# Designing a nanobody against an HNH endonuclease

The target is an HNH endonuclease from Cyanobacteriota: MTDETRQEIAKILEKELSLRKVIPARRKGQGFQSFSEFKRTIGSAGTGYAWHHIVGQTTSNLQKFGAPAIHHTGNIVKLEHGKNTIHQEITNFYNSIQPDLTGSDRMTVRQWVGTQSFEEQQDFGIRVIKVIGGTV

The starting nanobody, numbered sequentially along its chain: QVQLQESGGGLVQPGGSLRLSCAASGLTGGLYAMSWYRQAPGKERELVATTTRGGGSTQYADSVKGRFTISRDNAKNTVSLQMNSLKPEDTAVYYCNLILLTPYGLLDYWGQGTQVTVSS

Every structure and binding outcome here comes from computation rather than experiment.

## Side chains in CDR2 and CDR3

Does the variant with S57→F and Y104→S weaken or strengthen association with the target?

Prediction: It strengthens it and becomes the running best. In CDR2, S57 packs against target I132 and hydrogen-bonds to its backbone. F57 gives up that bond but spreads across target I86, I132, G133 and G134, a patch that plausibly suits an aromatic ring. CDR3 position 104 only grazes target R127 before and after, while the binder shifts and its G105 backbone gains a hydrogen bond to that arginine. Both changes carry forward, though neither can be credited alone.

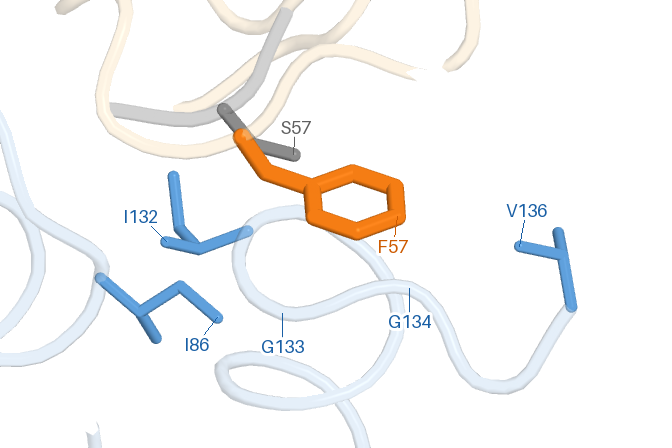
S57→F beside target I86, I132, G133 and G134, with the old side chain gray, the new one orange and target residues blue. Here and below, any dashes link polar atoms that lie close in one sampled model; the text follows the consensus of the predictions, so the two can differ.

If you are choosing a variant to order, does L101→M bind better or worse than the running best?

Prediction: Worse. The binder's L101, in CDR3, rests against target F93, F124 and R127. Methionine keeps the last two and reaches target V128, but loses F93. Branched leucine may fit this largely hydrophobic site better than a flexible, unbranched chain.

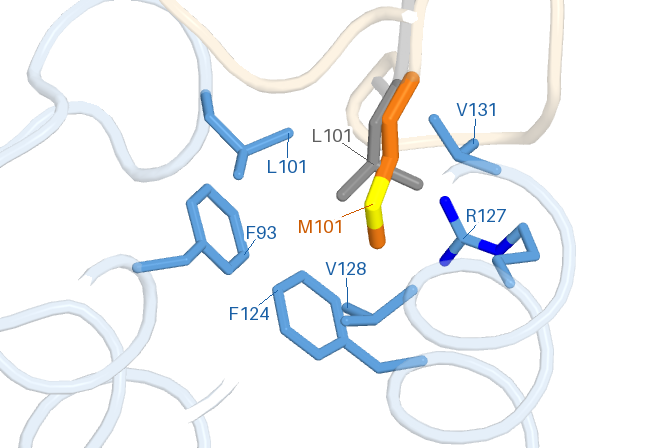
Binder L101→M among target F93, F124, R127 and V128.

What does T52→I do to affinity for the target?

Prediction: It lowers it. T52 in CDR2 hydrogen-bonds to target E89 and packs against target I132. Isoleucine touches both but has no hydroxyl to offer the glutamate. The binder moves, and its G30, G54 and G56 lose backbone hydrogen bonds to target Q98, E89 and I86, respectively.

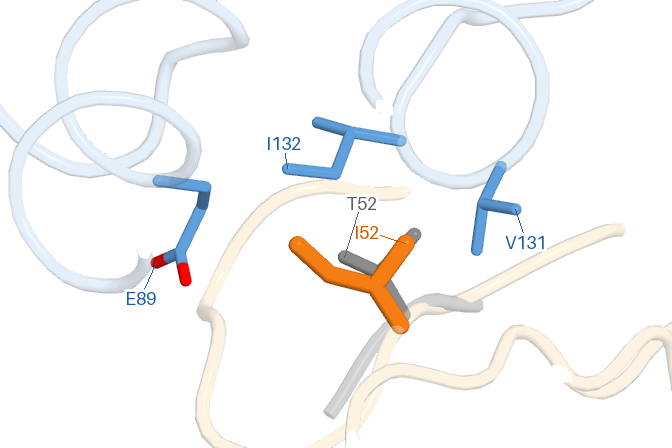
T52→I beside target E89, V131 and I132.

## The CDR2 turn and its neighbouring loops

Is G54→R with G56→L affinity-enhancing, affinity-reducing or affinity-neutral?

Prediction: Strongly affinity-reducing. Both CDR2 glycines hydrogen-bond through their backbones to target E89, and G56 also bonds to the backbone of target I86. All these bonds disappear as the binder shifts. L56 merely rests against E89, and R54 brushes target E89 and N92 without forming a salt bridge, despite its positive charge.

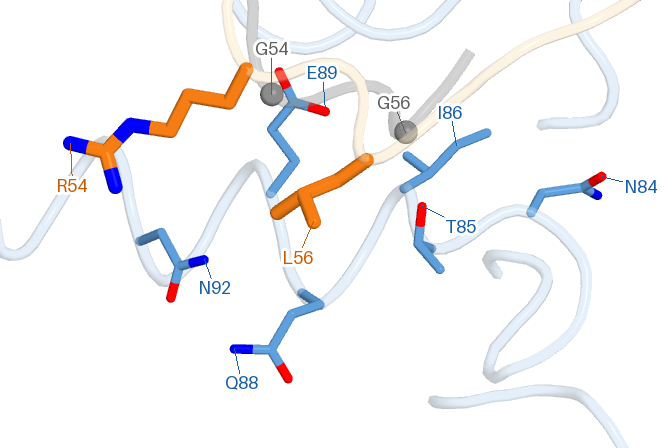
G54→R and G56→L near target I86, E89 and N92.

Does G54→P weaken or strengthen the association?

Prediction: It weakens it greatly. Proline lacks the backbone NH that glycine can donate to target E89, and it keeps no stable contact. The binder settles differently, picking up packing against target V131, G134 and V136, but CDR1 loses its links to target Q98, D100 and V128.

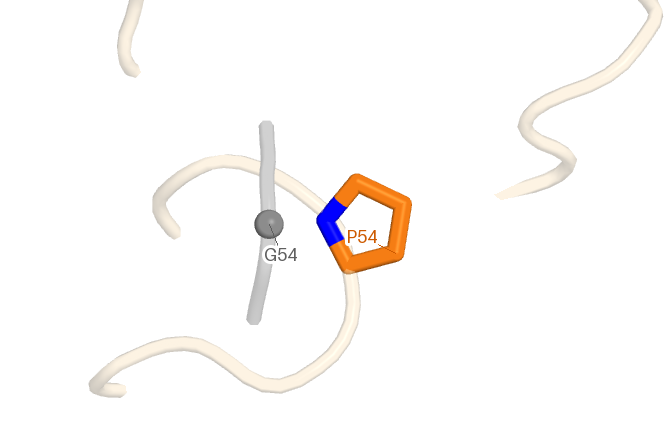
G54→P, with the old binder laid onto the new pose and no target residue close enough to draw.

Would a variant with A33→V and S104→R bind better or worse than the running best?

Prediction: Much worse. CDR1 position 33 skims target V131 either way, with valine also skimming target R20. Position 104 stays at the fringe of target R127, where a second positive charge could be unwelcome. Binder F57 loses target G133, but packing is gained elsewhere, so the contacts do not explain so large a drop.

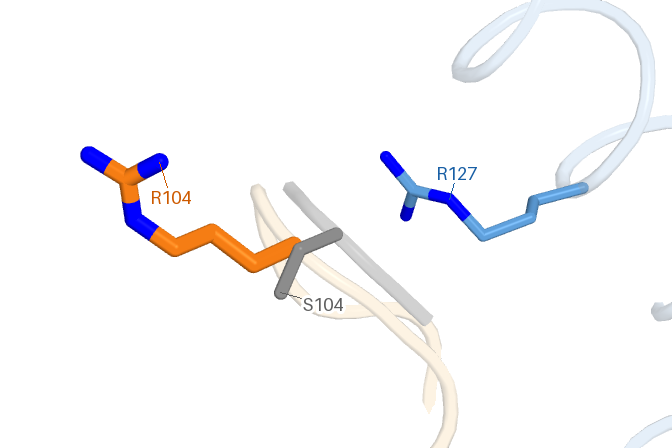
S104→R near target R127, with the old binder laid onto the new pose.

How does G54→N affect affinity?

Prediction: It lowers it sharply. Asparagine could donate a hydrogen bond, yet it hardly reaches target E89, and glycine's backbone bond is gone. In the shifted pose, binder G56 loses its bond to target I86 and F57 leaves target G133. The turn may need a backbone shape that only glycine adopts easily.

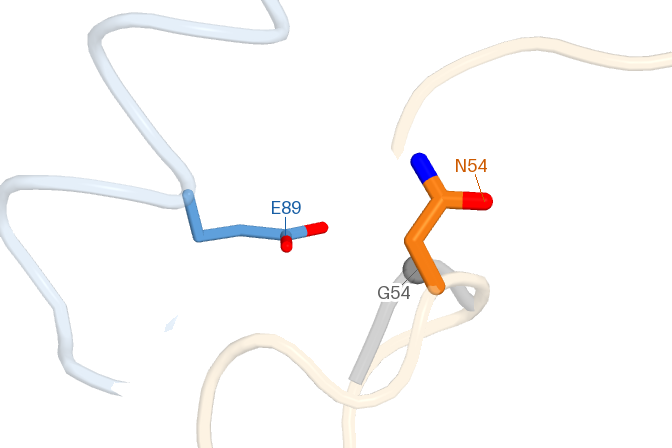
G54→N near target E89, with the old binder laid onto the new pose.

How would you categorise T52→Y with G55→N: affinity-enhancing, reducing or neutral?

Prediction: Affinity-reducing. Y52 lies against target E89 and I132 without threonine's hydrogen bond, and N55 loses glycine's backbone bond to E89. The binder shifts, gaining a salt bridge from its R53 to E89 and contacts from F57 to target N84 and T85. These apparently cannot offset the losses, which include backbone bonds from binder G30, G54 and G56.

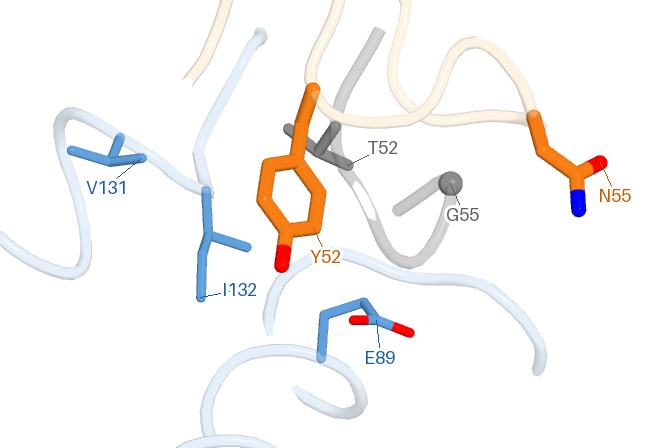
T52→Y and G55→N with target E89, V131 and I132.

## Contacts along the target's helices

Does L101→Y weaken or strengthen the binder's hold on the target?

Prediction: It weakens it greatly, and no reliable bound arrangement emerges. Leucine's contacts with target F93, F124 and R127 therefore have no counterpart to compare. Tyrosine may be too bulky or polar here, and together with methionine it suggests a site selective for shape.

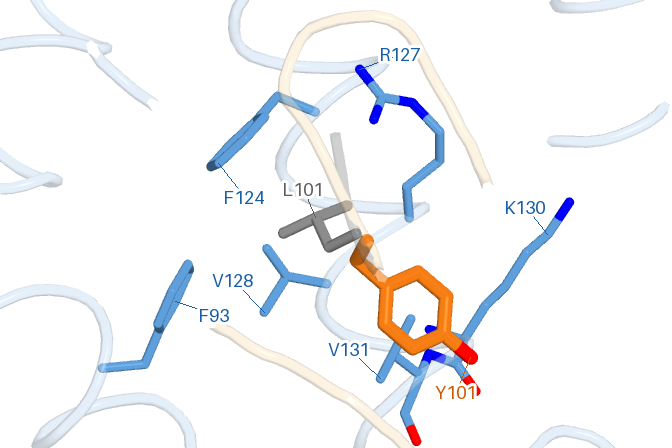
Binder L101→Y laid onto the earlier design's pose, near target F93, F124 and R127.

Before you order T52→S, should you expect better or worse binding than the running best?

Prediction: Better, and this variant becomes the running best. Serine keeps both the hydrogen bond to target E89 and the packing against target I132. As the pose adjusts, binder R53 adds a backbone bond to E89 and binder L101 reaches target V131. Dropping a methyl group while keeping the hydroxyl may let the loop seat more snugly.

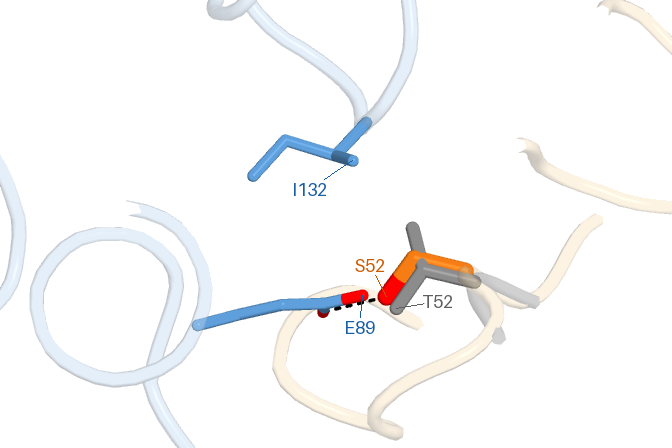
T52→S beside target E89 and I132, with the old binder laid onto the new pose.

What happens to affinity with I99→F?

Prediction: It rises, and the change joins the running best. I99 in CDR3 scarcely meets target V131, whereas phenylalanine packs against it as the binder shifts. The larger ring probably closes a gap beside this hydrophobic residue.

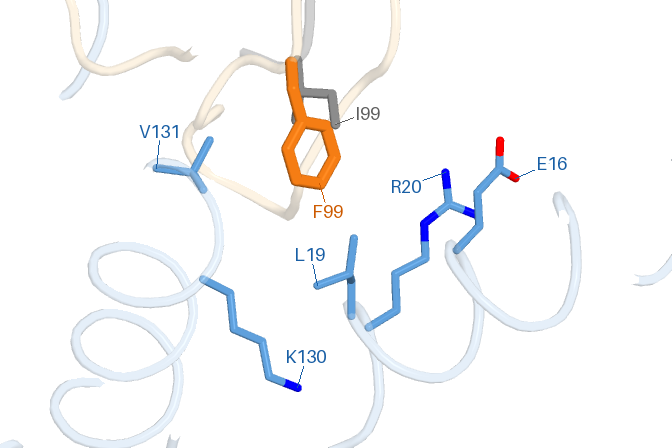
I99→F near target L19, R20, K130 and V131.

## Across the three binding loops

Does G30→F with S104→D count as affinity-enhancing, reducing or neutral?

Prediction: Strongly affinity-reducing. In CDR1, F30 only brushes target Q98, losing glycine's backbone bond. D104 remains marginal to target R127 and forms no salt bridge despite the opposite charges. The binder moves, breaking hydrogen bonds from its T28 to target D100 and from its T102 and P103 backbones to R127. Either change could be responsible.

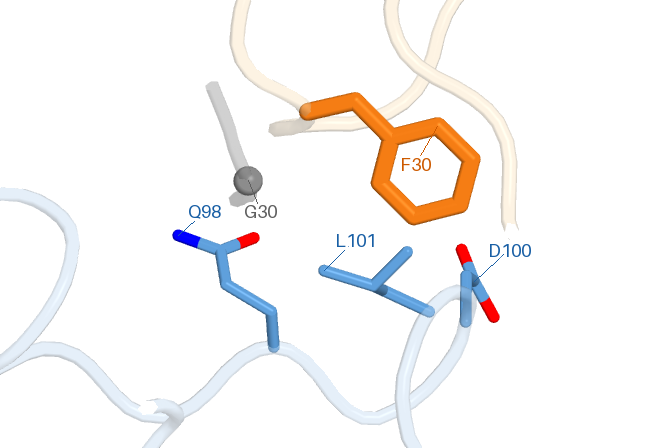
G30→F near target Q98, D100 and L101.

Does L100→F weaken or strengthen the association?

Prediction: It does neither, so the running best keeps leucine. Both side chains at this CDR3 position make only glancing contact with target V131. The extra bulk seems to find nothing to pack against.

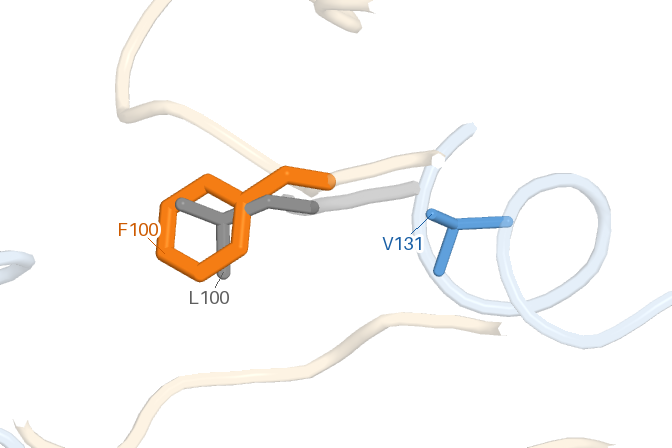
L100→F near target V131.

Would an order for T28→K with G54→S get you a better or worse binder than the running best?

Prediction: A much worse one. In CDR1, K28 rests against target D100, but threonine's hydrogen bond is lost and no salt bridge replaces it. S54 keeps the backbone bond to target E89 and adds another hydrogen bond and some packing. However, binder G56 loses its bonds to both target I86 and E89. This fits the idea that side chains at 54 disturb the turn, although K28 may share the blame.

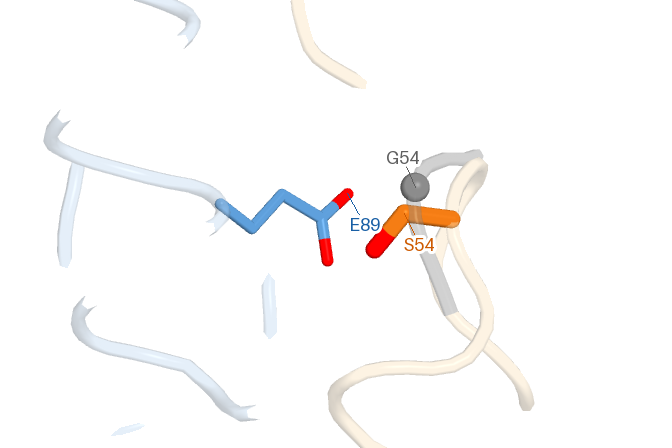
G54→S beside target E89.

What do G30→T and G55→Q together do to affinity?

Prediction: They lower it. T30 preserves the backbone bond to target Q98, but Q55 trades glycine's bond to target E89 for faint contact with target N84 and E89. Farther away, binder T102, P103 and G105 all lose their backbone bonds to target R127, an effect the local contacts do not explain.

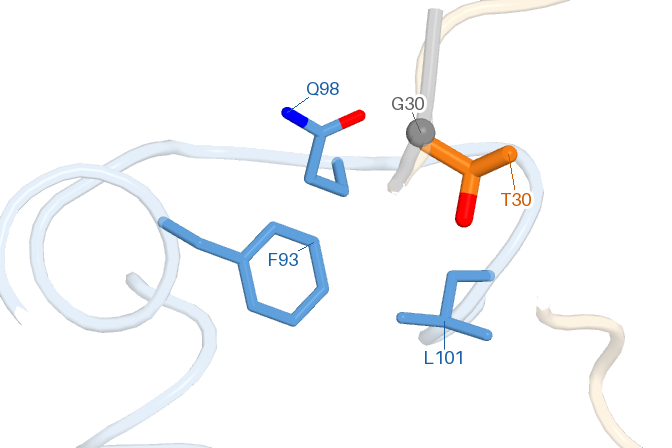
G30→T near target F93, Q98 and L101.

Which describes S52→H: affinity-enhancing, reducing or neutral?

Prediction: Strongly affinity-reducing. Histidine leans on target E89 but loses serine's hydrogen bond and its contact with target I132. The binder shifts, dropping backbone bonds from its R53 and G54 to E89 and from G56 to target I86. Like isoleucine and tyrosine, histidine seems too large here.

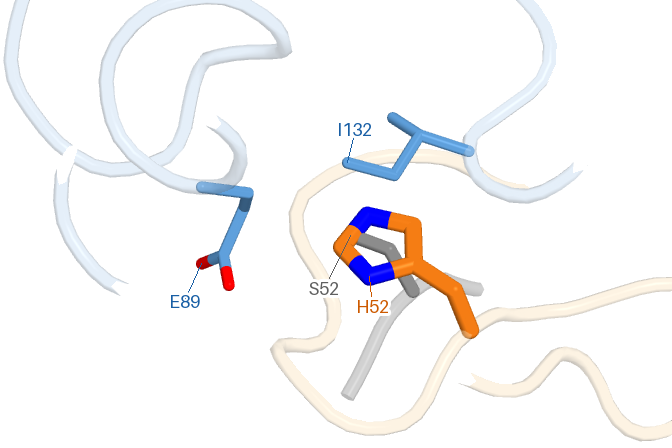
S52→H beside target E89 and I132.

## What the target wants from a binder

The best design overall carries T52→S, S57→F, I99→F and Y104→S. It has a confidently modelled interface and is predicted to bind far better than the start.

Its sequence is: QVQLQESGGGLVQPGGSLRLSCAASGLTGGLYAMSWYRQAPGKERELVATTSRGGGFTQYADSVKGRFTISRDNAKNTVSLQMNSLKPEDTAVYYCNLFLLTPSGLLDYWGQGTQVTVSS

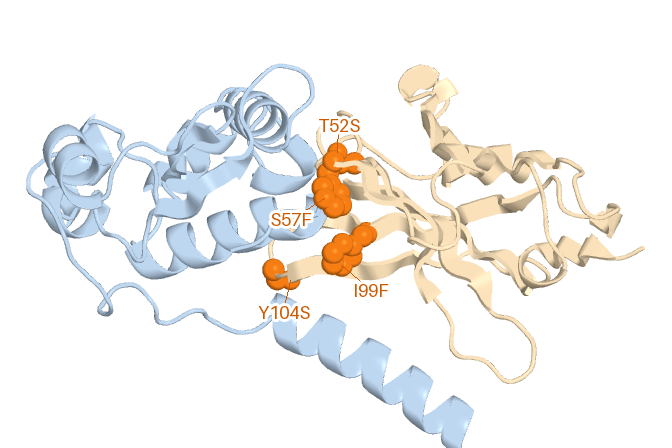
The final complex, with the target pale blue, the binder pale orange and side chains that differ from the start as orange spheres.

The predictions favor a compact CDR2 turn around target E89: a small hydroxyl side chain at binder position 52, ideally serine, and glycines at 54 to 56, whose backbones bond to E89 and, from G56, to target I86. The case for glycine is firmest at 54, since 55 and 56 change only alongside other positions.

They also favor hydrophobic packing, with binder F57 against target I86 and I132, F99 against target V131, and leucine at 101 against target F93, F124, R127 and V131. Binder L31, never varied, covers target F93, V128, V131 and I132. Hydrogen bonds complete the modelled interface, linking binder T28 to target D100, the G30 backbone to target Q98, and the backbones of T102, P103 and G105 to target R127.

The predictions argue against bulk at binder position 52, side chains in the glycine turn, and methionine or tyrosine at 101, while a ring at 100 adds nothing. Opposite charge alone is a poor guide: binder K28, R54 and D104 each sit near an oppositely charged target residue, yet none forms a salt bridge in the models.